# Reshaping a minibinder's interface with a Succinivibrio methyltransferase

The target was an S-adenosyl-L-methionine-dependent methyltransferase from Succinivibrio, possibly a single domain of it: MTTYQGSVTARICAWARAYYSKSENQPVFNDYLAEKIIEDDKKLLLNLILKKRRQEHGVFKKNVLDLILPIPVSRSIFAEHEFLDFKKKNPSAQYLILGAGLDTFAWRDTSDKTSYFEVDHPFFQSIKKQRIKNLHLENRAIFVPVDFRTDSLKEKLKQAGFDSSRPTFVTIMGLSYYLNFSTFISTLKDILELSSKLTVLFDFYEEKSLSDTDRRFEELKNLTSYVGEPMSDGYKSSSVVNTLEQLGFAVNHLTPYEIKEKFLSGQIKKIKAYDNVHFIKAEKL

The starting minibinder had 65 residues: STDELDKLTQEEAEDLFYLTADNFKDGVKRHQAGDPSMTQEELQELLLMFFAMAMIWQQAIDRNQ

The site was largely helical. The binder's third helix lay along a hydrophobic surface that included target I12, W15, Y19, V64 and I68. Its second helix met the target loop from K52 to K62 and reached L223 and Y226, while its first sat near target E39 to L46.

Every structure and binding outcome here was predicted by computation, and none was measured. Each design was made from the best so far, called the parent, and compared with it.

## Target I49 and the binder's C-terminal end

The first substitution, L16Y, replaced a helix 2 leucine that lay against target I49 and K52. The design was a better predicted binder and became the parent. The tyrosine kept only the I49 contact, and binder L5 gained one with target L46. The broad ring may have covered the isoleucine more effectively.

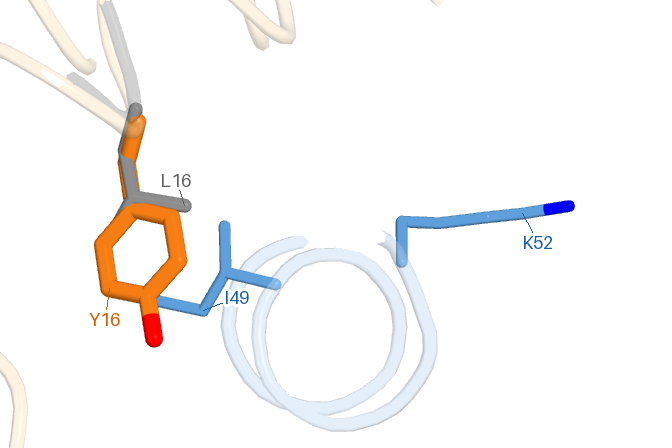
L16Y is shown near target I49 and K52, with the old side chain gray, the new one orange and target residues blue. These views use one predicted model apiece and draw its polar contacts as dashes; a bond that most other predictions lack is treated as absent in the text.

M55W and Q59W came together in helix 3, where the methionine touched target W15, Y19, L65 and I68, and the glutamine touched Y19. The result was a poorer predicted binder. Binder W55 added target A16 and L69, and W59 shifted to target K22 and S23, but binder F17 lost several contacts. Two bulky rings may have displaced the binder, though neither could be blamed individually.

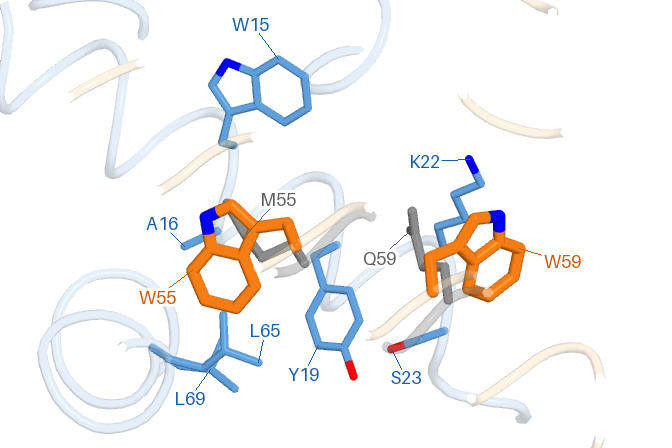
M55W and Q59W are shown with target W15, A16, Y19, K22, S23, L65 and L69.

N64S changed a residue near the C terminus that had no stable target contact. Predicted binding was essentially unchanged, so the parent stayed. The serine also found no partner, which probably explained the tolerance, and new hydrogen bonds from binder Q40 to the target backbone brought no evident benefit.

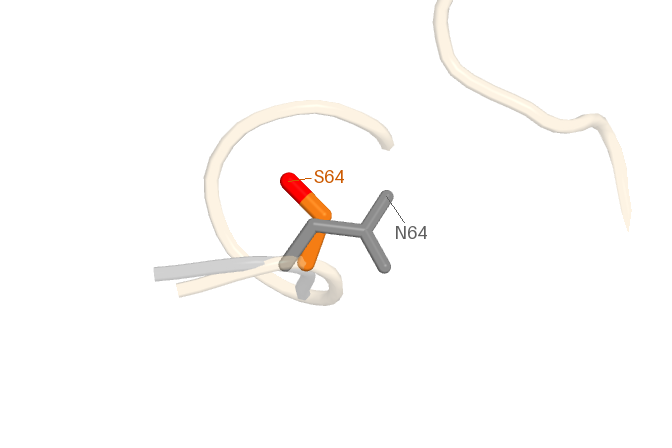
N64S is shown with no target residue close enough to draw.

## Target L223 and the K52 to K62 loop

F24S replaced the helix 2 phenylalanine resting on target L223. This design was a far poorer predicted binder. The serine made no lasting contact, and binder L47 came away from target I12 and V227. The ring probably both covered a hydrophobic patch and supported neighbouring packing, which a small polar group could not do.

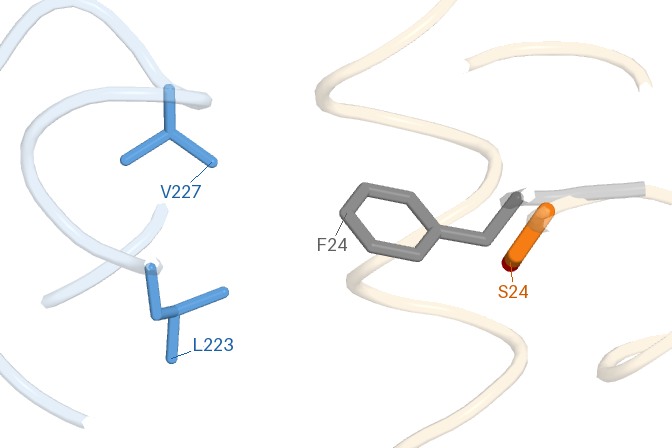
F24S is shown beside target L223 and V227.

L19V altered a helix 2 residue lying against target K52 and R54, while L43E altered a helix 3 residue that grazed target Y226 and V227. Together they gave a much poorer predicted binder. The complex could not be modelled reliably, so there were no new contacts to interpret. Valine's low helix propensity or a charge beside a hydrophobic patch might have been responsible.

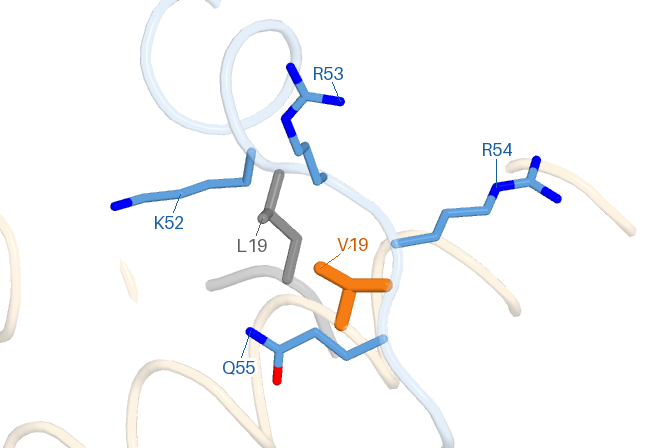
L19V is shown with target K52, R53, R54 and Q55.

Y18A and F50L replaced two rings, one from helix 2 touching target H57 and one from helix 3 touching target V59 and V64. A poorer predicted binder resulted. The alanine still met H57, but the leucine held no target contact, and binder Q58 lost a hydrogen bond to target K61. Leucine may have lacked the necessary reach, although its effect was not isolated.

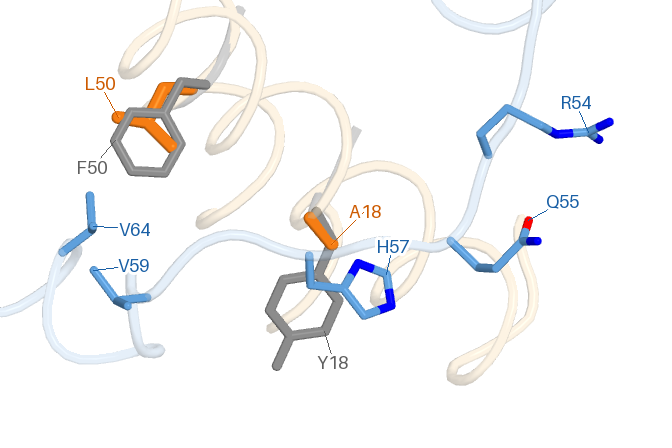
Y18A and F50L are shown with target R54, Q55, H57, V59 and V64.

The next design combined D15W, at a helix 2 contact with target R54, and M49W, at a helix 3 contact with target L44, L45 and L48. It was a poorer predicted binder. Binder W15 added target R53 and a hydrogen bond to the Q55 backbone, while binder W49 added target D41. However, binder L5 and F17 lost contacts, suggesting that the extra bulk disturbed packing elsewhere.

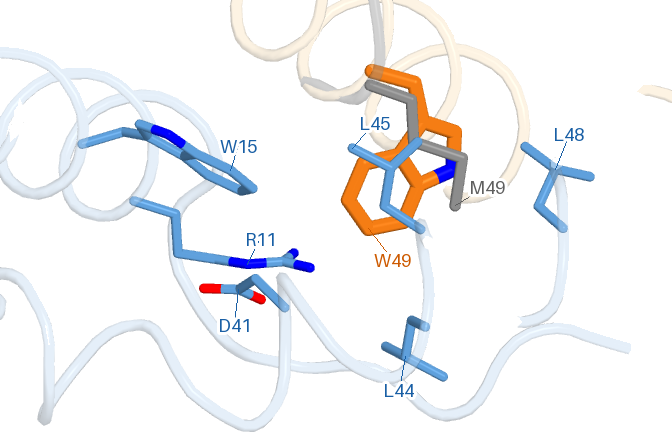
M49W is shown among target R11, W15, D41, L44, L45 and L48.

## Around target W15 and F60

On a parent still carrying only L16Y, M55F replaced the methionine among target W15, Y19, L65 and I68. This made a better predicted binder and was carried forward. The phenylalanine kept those partners and added target A16 and L69, while binder D62 gained a hydrogen bond to target Y19. A rigid ring seemed to suit this hydrophobic pocket. Tryptophan had reached the same residues, so that earlier setback may have reflected its larger size or the accompanying Q59W.

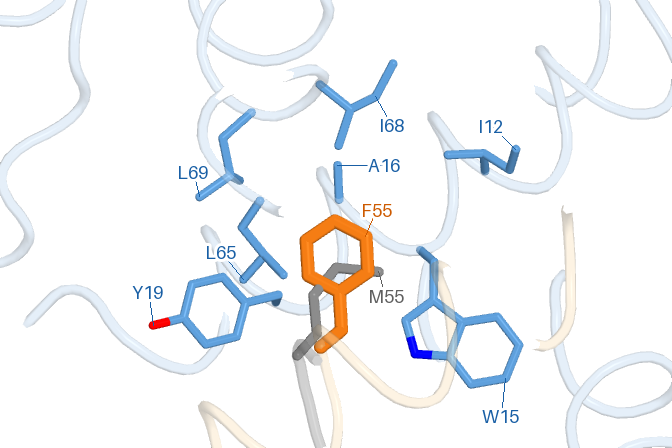
M55F is shown among target I12, W15, A16, Y19, L65, I68 and L69.

A21E changed a helix 2 alanine that sat against target F60. The design was a poorer predicted binder than its parent. The glutamate lost that contact, probably because a long, charged side chain could not sit against the ring as a methyl group had.

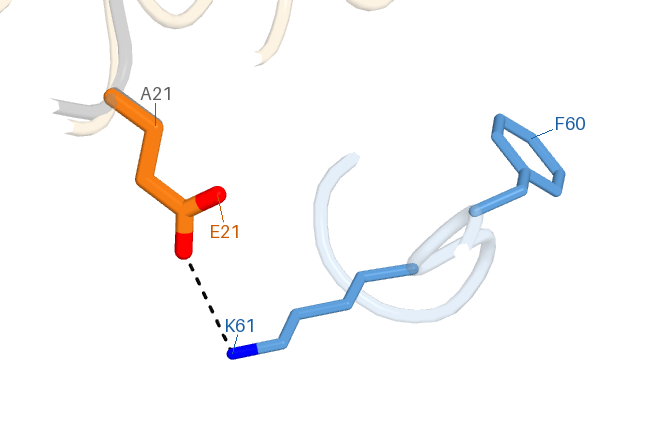
A21E is shown near target F60 and K61.

L19M and I56F replaced a helix 2 leucine touching target K52 and a helix 3 isoleucine touching target W15. The pair yielded a poorer predicted binder. The methionine added target L48, I49 and Q55, and the phenylalanine added target L45, but the hydrogen bond between binder D62 and target Y19 disappeared. That loss may have mattered, though the contacts gave no clear explanation.

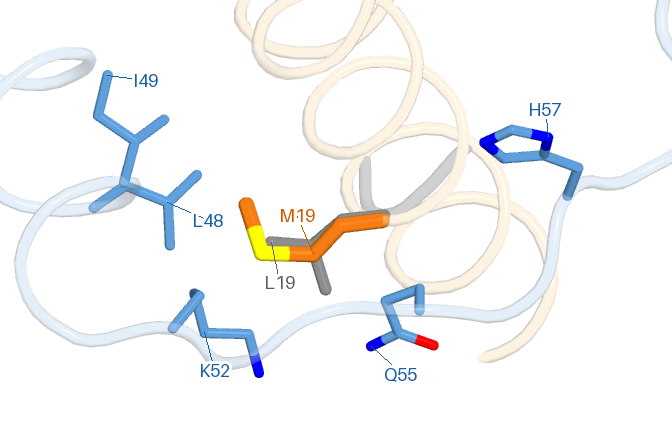
L19M is shown with target L48, I49, K52, Q55 and H57.

A54G changed a helix 3 alanine that only brushed target V64 and L65. It produced a poorer predicted binder. The glycine had the same marginal contacts, so the cost may instead have come from a more flexible helix.

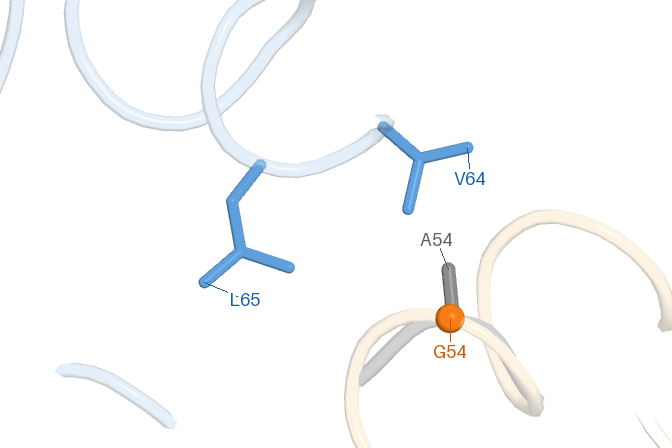
A54G is shown beside target V64 and L65.

Also in helix 3, A52G replaced an alanine against target W15, and W57Y replaced a tryptophan with no stable target partner. This design was a better predicted binder, and both substitutions were kept. The glycine only skimmed target W15 and L45, and the tyrosine stayed off the target. Elsewhere, binder L48 gained contact with target W15, and binder A54 with target V64. Removing the methyl group may have let the helix settle differently, but W57Y could also have contributed.

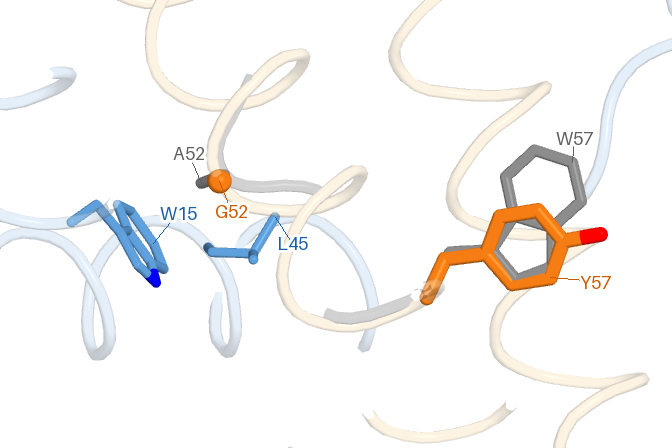
A52G and W57Y are shown with target W15 and L45.

## The target's leucine patch, F60 and Y226

M49V replaced the methionine lying on target L44, L45 and L48. The design was neither a better nor a poorer predicted binder, and the methionine was retained. Valine touched the same leucines, suggesting that this patch did not need a long side chain.

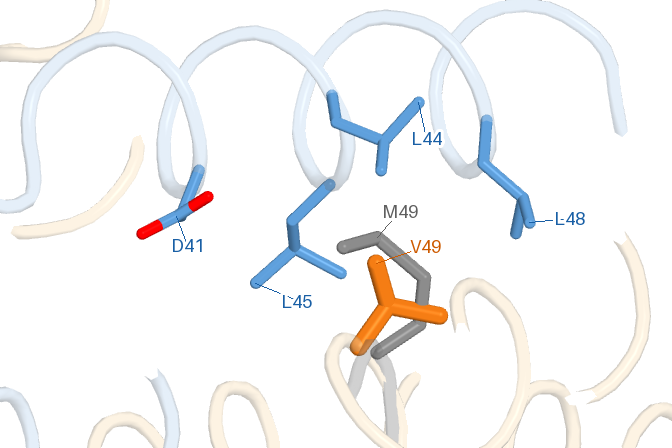
M49V is shown with target D41, L44, L45 and L48.

A21E was then made in the current parent, whose alanine still met target F60. Once again it gave a poorer predicted binder. The glutamate found no partner, and binder F17 and F50 also lost F60, reinforcing the inference that a carboxylate did not suit this aromatic cluster.

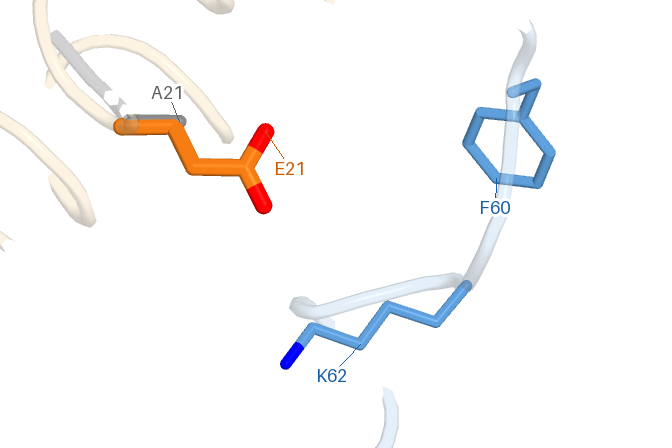
A21E is shown near target F60 and K62.

Q32N changed a helix 2 residue at the edge of target Y226, and G52P changed the glycine near target W15 and L45. The outcome was a far poorer predicted binder. The asparagine hydrogen-bonded to Y226 and the proline touched W15, but binder F24 lost target Y226 and binder L48 lost target I12. Proline, which interrupts helical hydrogen bonding, was the likelier cause, although it was not tested alone.

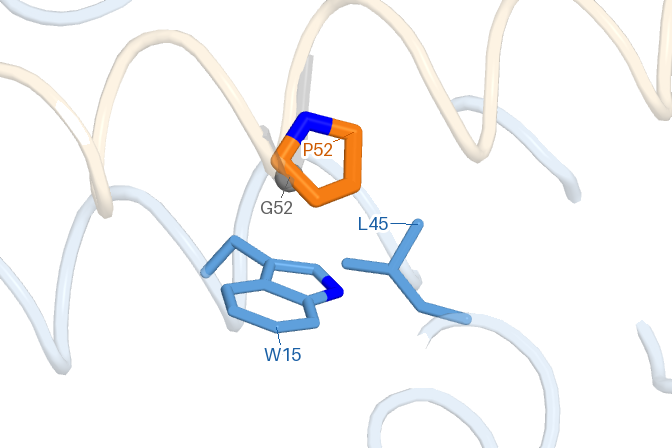
G52P is shown beside target W15 and L45.

In helix 2, N23L replaced an asparagine that grazed target L48, and K25Y replaced a lysine against target F60. The combination was a better predicted binder and became the parent. The leucine settled onto target L48, the tyrosine kept F60, and binder Y18 exchanged target H57 for G58 and K61. Both new side chains plausibly matched their nonpolar partners better, but their contributions could not be separated.

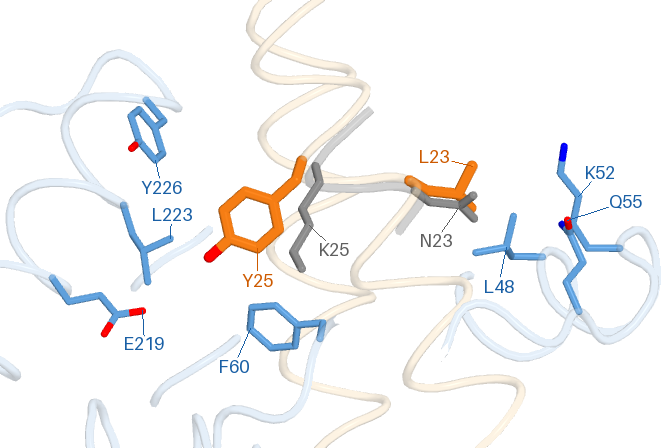
N23L and K25Y are shown with target L48, K52, Q55, F60, E219, L223 and Y226.

Q40M and M49Q altered helix 3, where the glutamine touched target V227 and G228 and the methionine covered the leucine patch. The design was a comparable predicted binder and was not adopted. Binder M40 kept the same partners, while Q49 lost target L44, and binder E14 gained a salt bridge to target K61. Either both positions were tolerant or the effects cancelled.

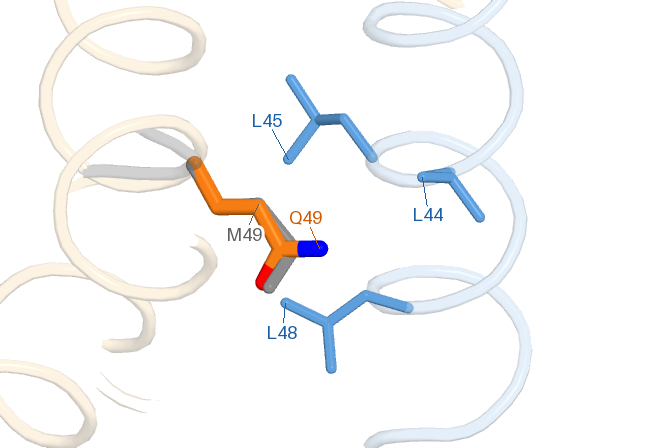
M49Q is shown with target L44, L45 and L48.

## The whole interface

The best design carried L16Y, N23L, K25Y, A52G, M55F and W57Y. It was a far better predicted binder than the start, with a confidently modelled interface.

Its sequence was: STDELDKLTQEEAEDYFYLTADLFYDGVKRHQAGDPSMTQEELQELLLMFFGMAFIYQQAIDRNQ

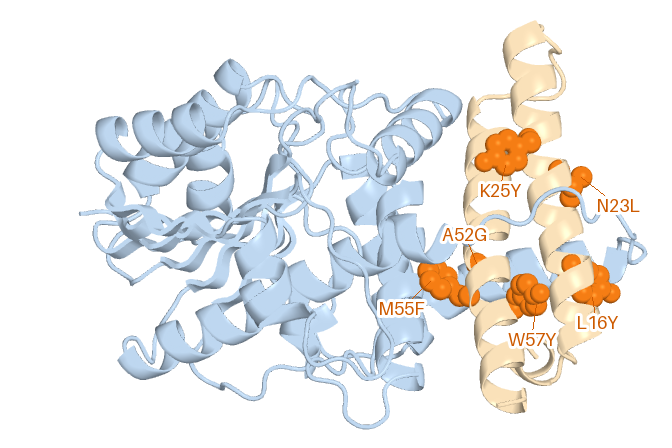
The final complex is shown with the target pale blue, the binder pale orange and side chains that differ from the start as orange spheres.

The predictions favored a hydrophobic interface rich in aromatic rings. Binder F55 filled the pocket around target W15 and Y19, binder F24 covered target L223, and binder Y16 lay on target I49 and hydrogen-bonded to its backbone. Single substitutions supported all three, and favored alanine over glutamate at position 21 and over glycine at 54. Binder L23 with Y25, and G52 with Y57, were supported only as pairs. Binder F17, L47, L48, F50 and F51 supplied further packing, flanked by salt bridges from binder D15, E45 and D62 to target R54, R11 and K269, respectively.

The predictions favored keeping these contacts, with a moderately sized side chain at binder position 49. They argued against a small polar residue at 24 and a negative charge against target F60 and, less directly, against a charge at 43, proline within helix 3 and tryptophans that gained local contacts at the expense of packing elsewhere.